The target is a bacterial toxin of the RelE/StbE family, an mRNA interferase from a type II toxin-antitoxin system. The site is a largely helical face that mixes hydrophobic side chains with lysines and arginines, bordered by strands and loops.

Target sequence: MIIHVHRRFKKRYVKLSPFLREKIDRVIMLFEQTPFAPSLCNHALVGALKDKRAISVTSDIRIIYEMEGEHAVVLFLDVGRHGQVYK

The binder is an antibody Fv with a heavy chain (HC) and a light chain (LC).

Starting design: VH: EVQLLESGGGLEQPGGSLRLSCVVSGFTISDAIMNWVRQAPGKGLEWVAIIDNDEGKTYHADSVKGRFTISRDDSKNTLFLQMNNLRAEDTAVYYCTTQIYEGDVPLSAFWGQGTLVTVSS VL: DIVMTQSPLSLPVSPGEPASISCRSTQSVYSFFINFLDWYLQKPGQSPQLLIYLASNRASGVPDRFSGSGSGTYFTLKISRVEAEDFGVYYCVQTLTSPFTFGQGTKLEIK

Co-folded model of the target and the binder:
Amino acid sequence: MIIHVHRRFKKRYVKLSPFLREKIDRVIMLFEQTPFAPSLCNHALVGALKDKRAISVTSDIRIIYEMEGEHAVVLFLDVGRHGQVYK
Amino acid sequence: EVQLLESGGGLEQPGGSLRLSCVVSGFTISDAIMNWVRQAPGKGLEWVAIIDNDEGKTYHADSVKGRFTISRDDSKNTLFLQMNNLRAEDTAVYYCTTQIYEGDVPLSAFWGQGTLVTVSS
Amino acid sequence: DIVMTQSPLSLPVSPGEPASISCRSTQSVYSFFINFLDWYLQKPGQSPQLLIYLASNRASGVPDRFSGSGSGTYFTLKISRVEAEDFGVYYCVQTLTSPFTFGQGTKLEIK
């Protein structure tokens, strides 16, 4: 799996607490091994975010991403509270 | 305008207690990661405690763990540091501080003027 | 804890000369293409002020004679031409993990 990170993800990631950043790092490690692990709640998005997917970090914190080739290449687009990232 | 105003420092004996306050204006305290940093006289900076903006999770440096507690009162927009079982090595100027992003502008850091805590017998 | 080590601890310099300060960490402060390394200046009698955040970005109001570089475990702050207002103690700090940890400080002093 080749991972790229969008500028928007980086900008939001740096604003998060070190506690949330540690959780995000663990979630991404799990995602790299098992992208559909049940705890990730990985699902396709609709509407303006069609062709994007979301995974859960906490009950409120989401990572938005897109992929090519069945997760061969992944671009992390955004991270934050669901109200911020789903626009 | 952002302001951070520390108070509650003073002279105390070893084993004593003090409570530091940091009154914040210009932003809502629960929107930011808040910190206490100290500086012993003639020495460097030491990060003492953090309270995050989400679930209010806290971290304390090992040198103060079990003795100091960071907290906040959102209704008063005030950060606290409860300091128990004080030791001579806790003698320092204590600063409250935070970092804030304003949209796409560069990161801004805000520091109070500090409050002196002196622990001596 | 991540230990931050600065070099030199004292740096005498004349106004108009360049200055360079290094900061080394015991483990990487890099995550998601971001280096969680900041630089502060503390002038005599003042609170610390942020100069550089995330290794290479100048904070608001910081002149372009200040630059930061480096990645992972080794970082450098450079001043292209030292001005009178630049004298004081410079600190690096890692903000990747709690506790955030400062270097010992580098005193930039007039020669």
């Amino acid at each position: 799996m080749i991972i790229h990170v969008h500028r928007r993800f980086k900008k939001r990631y740096v604003k998060l607490s070190p506690f949330l950043r540690e959780k995000i790092d663990r979630v991404i490690m799990l995602f790299e091994q098992t992208p559909f692990a049940p705890s990730l709640c990985n699902h396709a998005l609709v509407g303006a975010l069609k062709d994007k997917r979301a995974i859960s970090v906490t009950s409120d914190i989401r990572i938005i991403y897109e992929m090519e080739g069945e997760h061969a290449v992944v671009l992390f687009l955004d991270v934050g509270r669901h109200g911020q990232v789903y626009k | 305008e952002v302001q951070l105003l520390e108070s509650g420092g003073g002279l105390e004996q070893p084993g004593g207690s003090l409570r530091l306050s940091c009154v914040v204006s210009g932003f809502t305290i629960s929107d930011a990661i808040m910190n206490w940093v100290r500086q012993a006289p003639g020495k460097g900076l030491e990060w003492v405690a953090i309270i995050d903006n989400d679930e209010g999770k806290t971290y304390h440096a090992d040198s103060v763990k079990g003795r100091f507690t960071i907290s906040r009162d959102d209704s008063k927009n005030t950060l606290f540091l409860q300091m128990n079982n004080l030791r001579a090595e806790d003698t320092a100027v204590y600063y409250c501080t935070t970092q804030i992003y304003e949209g796409d502008v560069p990161l801004s850091a805000f520091w109070g003027q500090g409050t002196l805590v002196t622990v001596s017998s | 804890d991540i230990v931050m080590t600065q070099s030199p601890l004292s740096l005498p310099v004349s106004p108009g000369e360049p200055a360079s300060i290094s900061c080394r960490s015991t483990q990487s402060v890099y995550s998601f293409f971001i280096n969680f390394l900041d630089w502060y200046l503390q002038k005599p009698g003042q609170s610390p002020q942020l100069l550089i955040y995330l290794a290479s970005n100048r904070a608001s109001g910081v002149p372009d004679r200040f630059s930061g570089s480096g990645s992972g475990t080794y970082f450098t702050l450079k001043i292209s031409r030292v001005e009178a207002e630049d004298f004081g103690v410079y600190y690096c700090v890692q903000t990747l993990t709690s506790p955030f940890t400062f270097g010992q400080g580098t005193k930039l002093e007039i020669k």

Numbering runs sequentially along each chain, and residues without an HC or LC tag belong to the target. All structures and binding changes here come from a prediction model, and none is measured. Each round alters the template, the best design so far.

## Round 1: HC 54

Problem: HC D54, in CDR-H2, lies against L20 and forms a salt bridge with R81. What does HC D54->Y do?

Solution: Predicted affinity rises, and this becomes the template. The tyrosine packs against L20, I61 and R81 and hydrogen-bonds to T58, while LC L96 gains a backbone hydrogen bond to R21. The broader packing probably outweighs the lost charge pair.

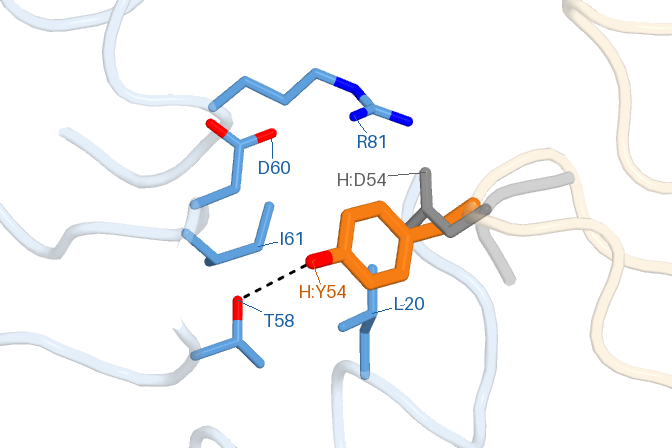
HC D54->Y near L20, T58, I61 and R81, with the old side chain gray, the new one orange and the target blue. Only one of the repeated predictions is pictured each time, with dashes for its possible hydrogen bonds; some don't hold up in repeat predictions, and the text doesn't count them.

## Round 2: LC 54

Problem: LC L54, in CDR-L2, rests on V14. How does LC L54->I fare?

Solution: The modelled interaction gets weaker, so leucine stays. Isoleucine only grazes V14, perhaps because branching nearer the backbone puts its bulk out of reach.

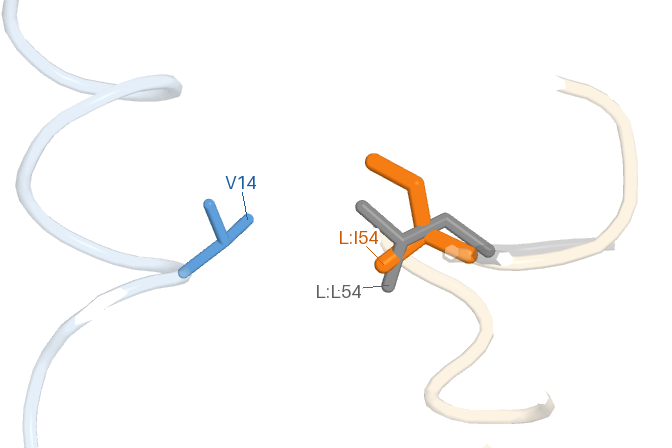
LC L54->I beside V14.

## Round 3: HC 52

Problem: HC D52, in CDR-H2, sits against S17 and hydrogen-bonds to it. What follows from HC D52->E?

Solution: The change is predicted to weaken binding and is dropped. Glutamate keeps the S17 contacts, but HC Y54 loses L20, T58 and I61. The extra methylene may displace the loop.

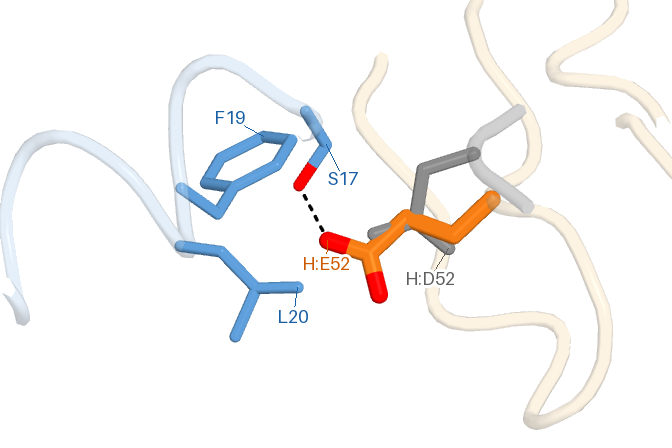
HC D52->E near S17, F19 and L20.

## Round 4: Both chains

Problem: HC I33 touches S17, HC D104 pairs with R7 and K11, LC F36 contacts Y13, V14 and R21, and LC L54 meets V14. What happens with HC I33->E, HC D104->W, LC F36->Y and LC L54->M together?

Solution: Predicted affinity falls sharply, and the set is discarded. The model cannot place the antibody reliably, so there are no new contacts to interpret, and no single change can be blamed.

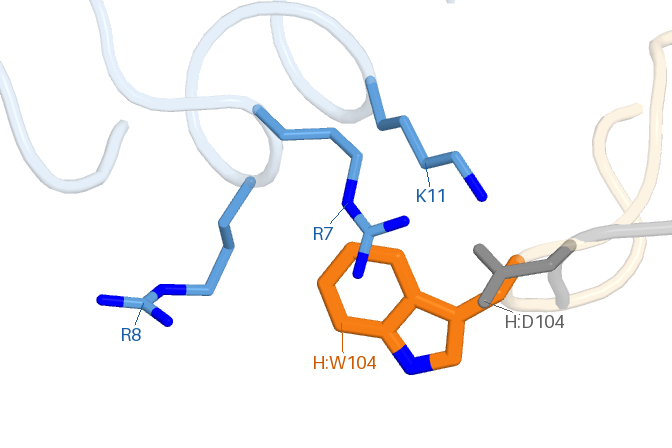
HC D104->W with R7, R8 and K11.

## Round 5: LC 98

Problem: LC S98, in CDR-L3, only brushes P18. What does LC S98->V bring?

Solution: It is predicted to boost binding greatly and joins the template. Valine settles against P18, and its methyl groups likely suit the nonpolar proline ring better than a hydroxyl does.

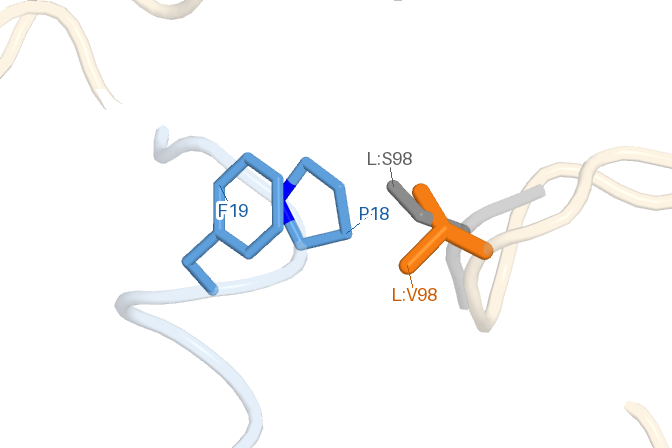
LC S98->V near P18 and F19.

## Round 6: HC 52

Problem: In this template, HC D52 hydrogen-bonds to S17 and lies against S17 and F19. What is the effect of HC D52->Y?

Solution: The modelled interaction gets much weaker, and aspartate remains. Tyrosine contacts L16, S17 and P18 without the hydrogen bond. HC I33 moves from S17 to K15, and HC I50 loses P18 and F19. Despite new contacts elsewhere, the ring seems too large for the original fit.

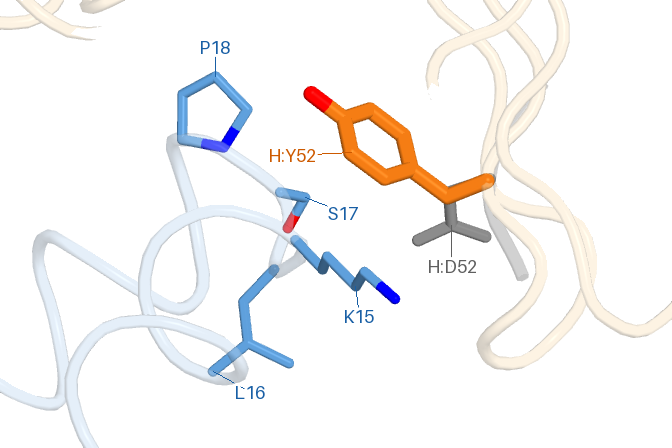
HC D52->Y near K15, L16, S17 and P18, with the old binder overlaid on the new pose.

## Round 7: LC 32

Problem: LC F32, in CDR-L1, nestles among F9, Y13, D25 and I28. How does LC F32->G turn out?

Solution: Predicted affinity falls, and the template stands. Glycine scarcely reaches Y13, LC F33 trades K10 for I3, and LC V98 loses P18. Removing the ring probably leaves a mostly hydrophobic patch uncovered.

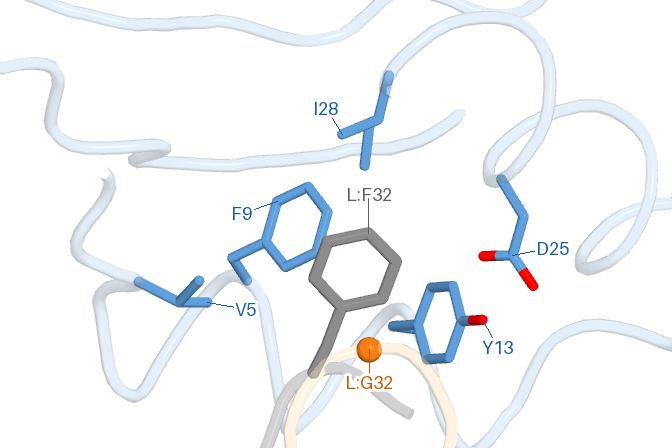
LC F32->G with V5, F9, Y13, D25 and I28.

## Round 8: Light-chain loops

Problem: LC Y30 has no stable target contact, LC S31 hydrogen-bonds to Y13, LC F32 covers F9, Y13, D25 and I28, and the LC T95 backbone hydrogen-bonds to R21. What do LC Y30->E, LC S31->T, LC F32->W and LC T95->I do jointly?

Solution: They are predicted to strengthen binding, and all four enter the template. LC W32 packs against V5, Y13 and I28 and hydrogen-bonds to D25, while LC F33 loses V5. LC T31 now leans on Y13, LC I95 keeps the backbone bond, and LC E30 makes no lasting contact. Tryptophan's large ring and NH donor plausibly suit this patch, but no change is isolated.

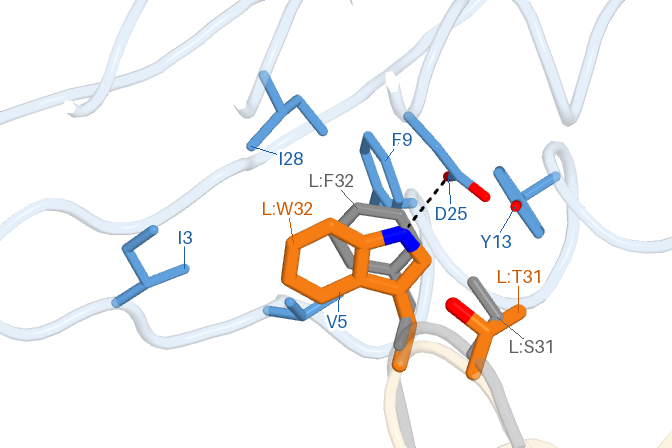
LC F32->W and LC S31->T near V5, Y13, D25 and I28.

## Round 9: HC 57

Problem: HC K57, in CDR-H2, lies against F19. What comes of HC K57->T?

Solution: Predicted affinity holds about level, so lysine stays. Threonine also reaches F19, suggesting that a long, charged side chain is unnecessary. Elsewhere, LC V98 shifts from P18 to F19 and LC W32 picks up I3.

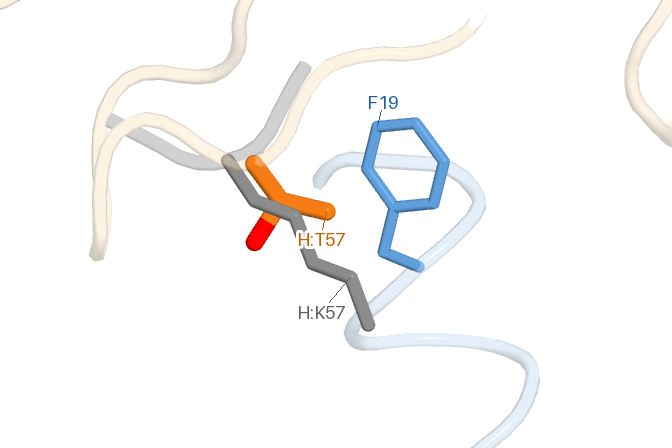
HC K57->T beside F19.

## Round 10: HC 52

Problem: HC D52 still contacts S17 and F19, with a hydrogen bond to the serine. How does HC D52->E behave in the current template?

Solution: It is predicted to diminish binding and is set aside. Glutamate touches F19 but loses S17, and HC Y54 again loses L20, T58 and I61. Both larger residues tried here disturb their neighbours, which points to limited room.

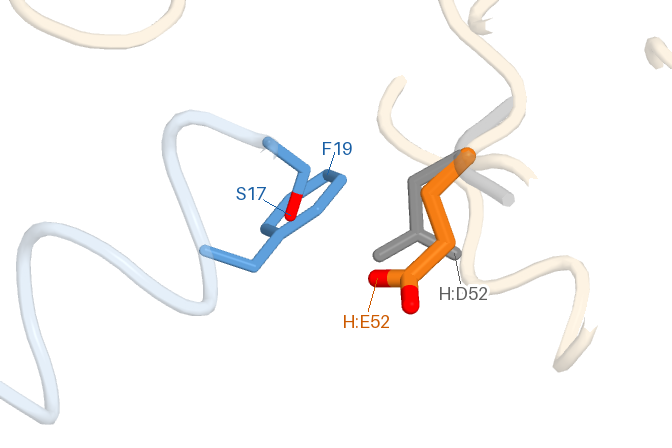
HC D52->E with S17 and F19.

## Round 11: HC 59

Problem: HC Y59, in CDR-H2, also contacts F19. What does HC Y59->F do?

Solution: The modelled interaction hardly changes, and tyrosine is retained. Phenylalanine keeps the F19 contact, so the hydroxyl apparently adds little.

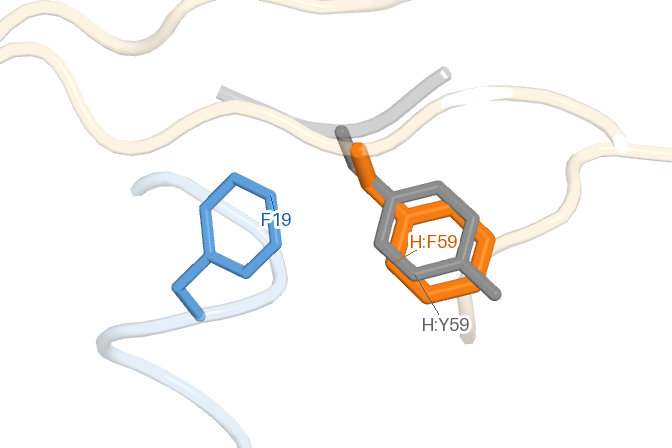
HC Y59->F beside F19.

## Round 12: HC 104

Problem: HC D104, in CDR-H3, forms a salt bridge with K11. What is the result of HC D104->S?

Solution: Predicted binding is about the same, leaving the template as it is. Serine makes only glancing contact with K11. The salt bridge may be worth little because water competes for both charges.

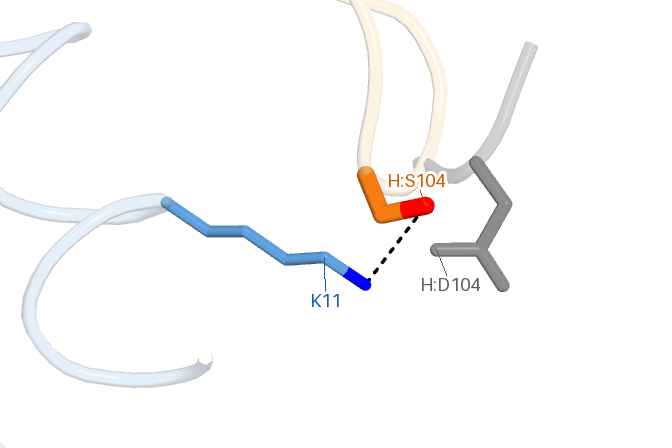
HC D104->S beside K11.

## Round 13: CDR-H3 and CDR-L1

Problem: HC G103 skims K11 and K15, LC F33 touches K10, LC I34 meets K10 and V14, and LC F36 contacts Y13, V14 and R21. How do HC G103->K, LC F33->L, LC I34->R and LC F36->W fare together?

Solution: Predicted affinity falls steeply, and none is kept. LC L33 reaches V5, F9, K10 and Y13, LC W36 keeps the old partners, LC R34 retains only V14, and HC K103 grazes K11. Although other contacts appear, LC T31 and LC W32 lose Y13, and LC V98 loses P18. Added positive charge near target lysines, or crowding, could be responsible, but the effects cannot be separated.

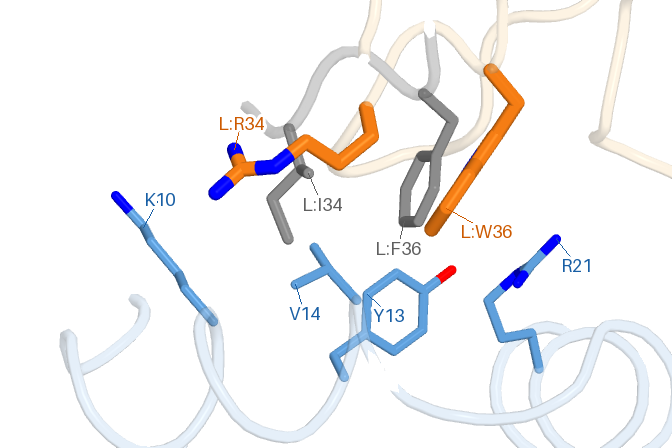
LC F36->W and LC I34->R with K10, Y13, V14 and R21.

## Round 14: HC 50

Problem: HC I50, in CDR-H2, rests on P18 and F19. What happens with HC I50->Y?

Solution: The change is predicted to weaken binding, so isoleucine stays. Tyrosine keeps only P18, while HC D52 loses F19 and LC V98 loses P18. The bulkier ring probably crowds the residues gathered around this pair.

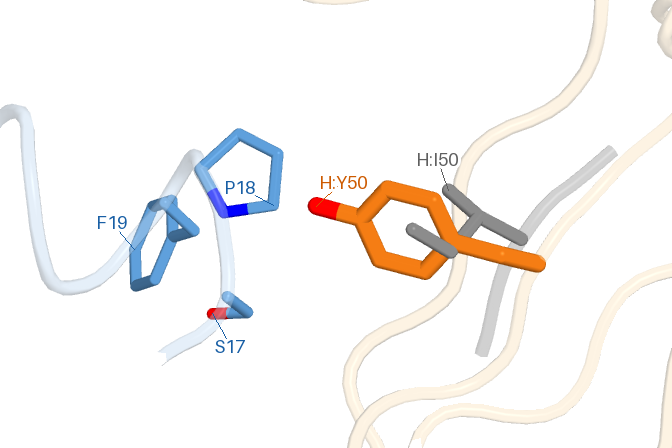
HC I50->Y near S17, P18 and F19.

## Round 15: LC 36

Problem: LC F36, in CDR-L1, fits against Y13, V14 and R21. What does LC F36->Y do on its own?

Solution: The modelled interaction gets weaker, and phenylalanine remains. Tyrosine holds Y13 and R21 but loses V14. Its hydroxyl may nudge the ring away from that nonpolar side chain.

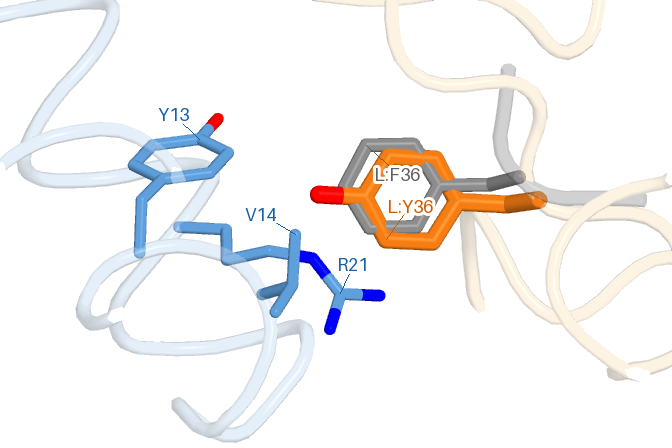
LC F36->Y with Y13, V14 and R21.

## Round 16: HC 103

Problem: HC G103, in CDR-H3, lightly touches K11 and K15. What follows from HC G103->A?

Solution: Predicted affinity scarcely moves, and glycine is kept. Alanine has no consistent target contact, so its methyl group seems to matter little.

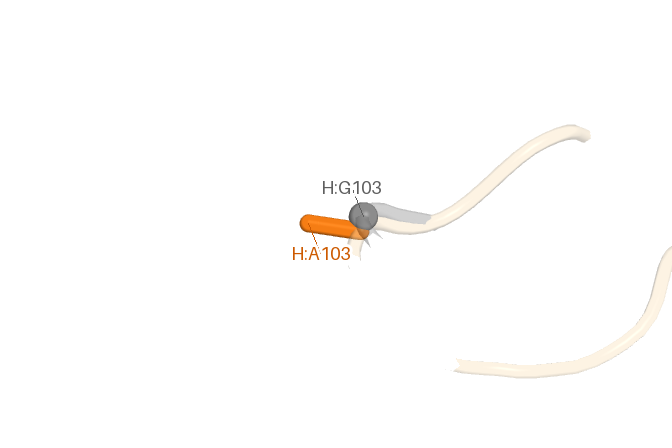
HC G103->A, with no target residue close enough to draw.

## Round 17: HC 57

Problem: HC K57 contacts F19. What does reversing its charge with HC K57->D do?

Solution: The modelled interaction is essentially unchanged, as is the template. Aspartate touches F19 just as lysine and threonine do, suggesting that charge is unimportant here.

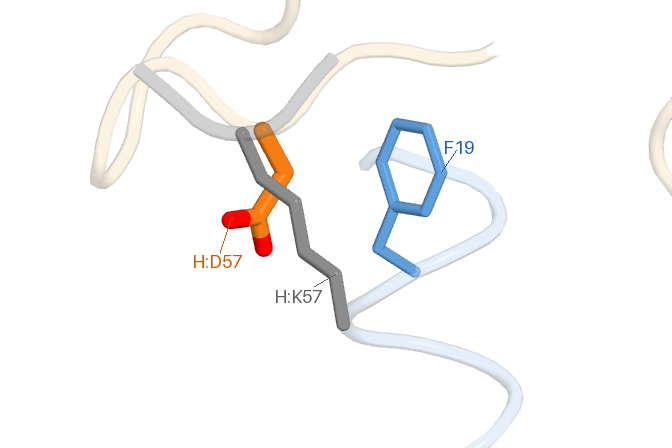
HC K57->D beside F19.

## Round 18: LC 31

Problem: LC T31, in CDR-L1, leans on Y13. How does LC T31->I turn out?

Solution: Predicted binding stays about even, so threonine remains. Isoleucine contacts Y13 and also D25, though a nonpolar group probably gains little from touching a charged one.

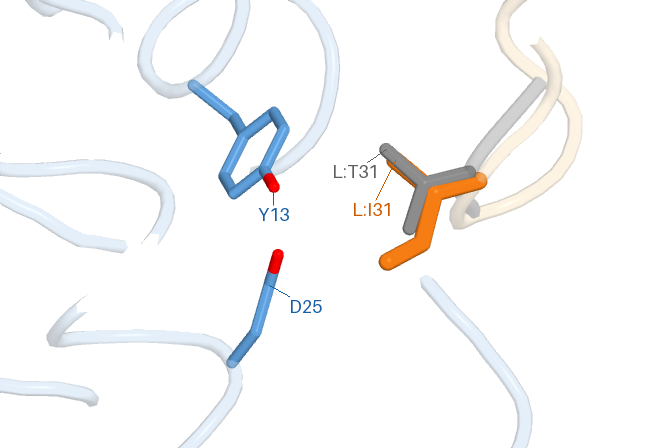
LC T31->I with Y13 and D25.

## What the target wants

The best design is the template from round 8, carrying HC D54->Y, LC Y30->E, LC S31->T, LC F32->W, LC T95->I and LC S98->V. Its interface is modelled with confidence, and its predicted affinity is far above that of the start.

Final design: VH: EVQLLESGGGLEQPGGSLRLSCVVSGFTISDAIMNWVRQAPGKGLEWVAIIDNYEGKTYHADSVKGRFTISRDDSKNTLFLQMNNLRAEDTAVYYCTTQIYEGDVPLSAFWGQGTLVTVSS VL: DIVMTQSPLSLPVSPGEPASISCRSTQSVETWFINFLDWYLQKPGQSPQLLIYLASNRASGVPDRFSGSGSGTYFTLKISRVEAEDFGVYYCVQILTVPFTFGQGTKLEIK

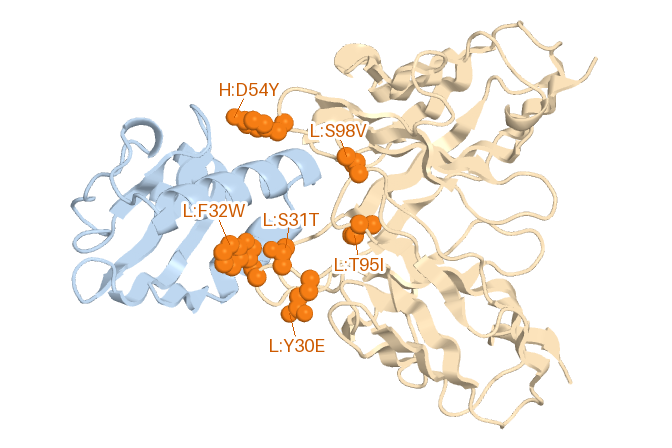
The final complex, with the target pale blue, the binder pale orange and side chains that differ from the start as orange spheres.

The predictions favor well-fitted hydrophobic side chains across this face. Around P18 and F19, they favor compact ones, valine at LC 98 and isoleucine at HC 50, with a short aspartate at HC 52 hydrogen-bonding to S17. Tyrosine at HC 54 suits L20, T58, I61 and R81. The patch around Y13 and I28 takes a large aromatic at LC 32, where tryptophan, tested only alongside other changes, also bonds to D25. V14 is best served by phenylalanine at LC 36 and leucine at LC 54, while R21 bonds to the backbone of LC 95 and LC 96.

HC 57, HC 59, HC 103, HC 104 and LC 31 tolerate the single changes tried. The predictions argue against enlarging HC 50 or HC 52, removing the ring at LC 32, adding a hydroxyl at LC 36 or swapping in isoleucine at LC 54. They also suggest caution with positive charge near K10 and K11, although that evidence comes only from a combined change.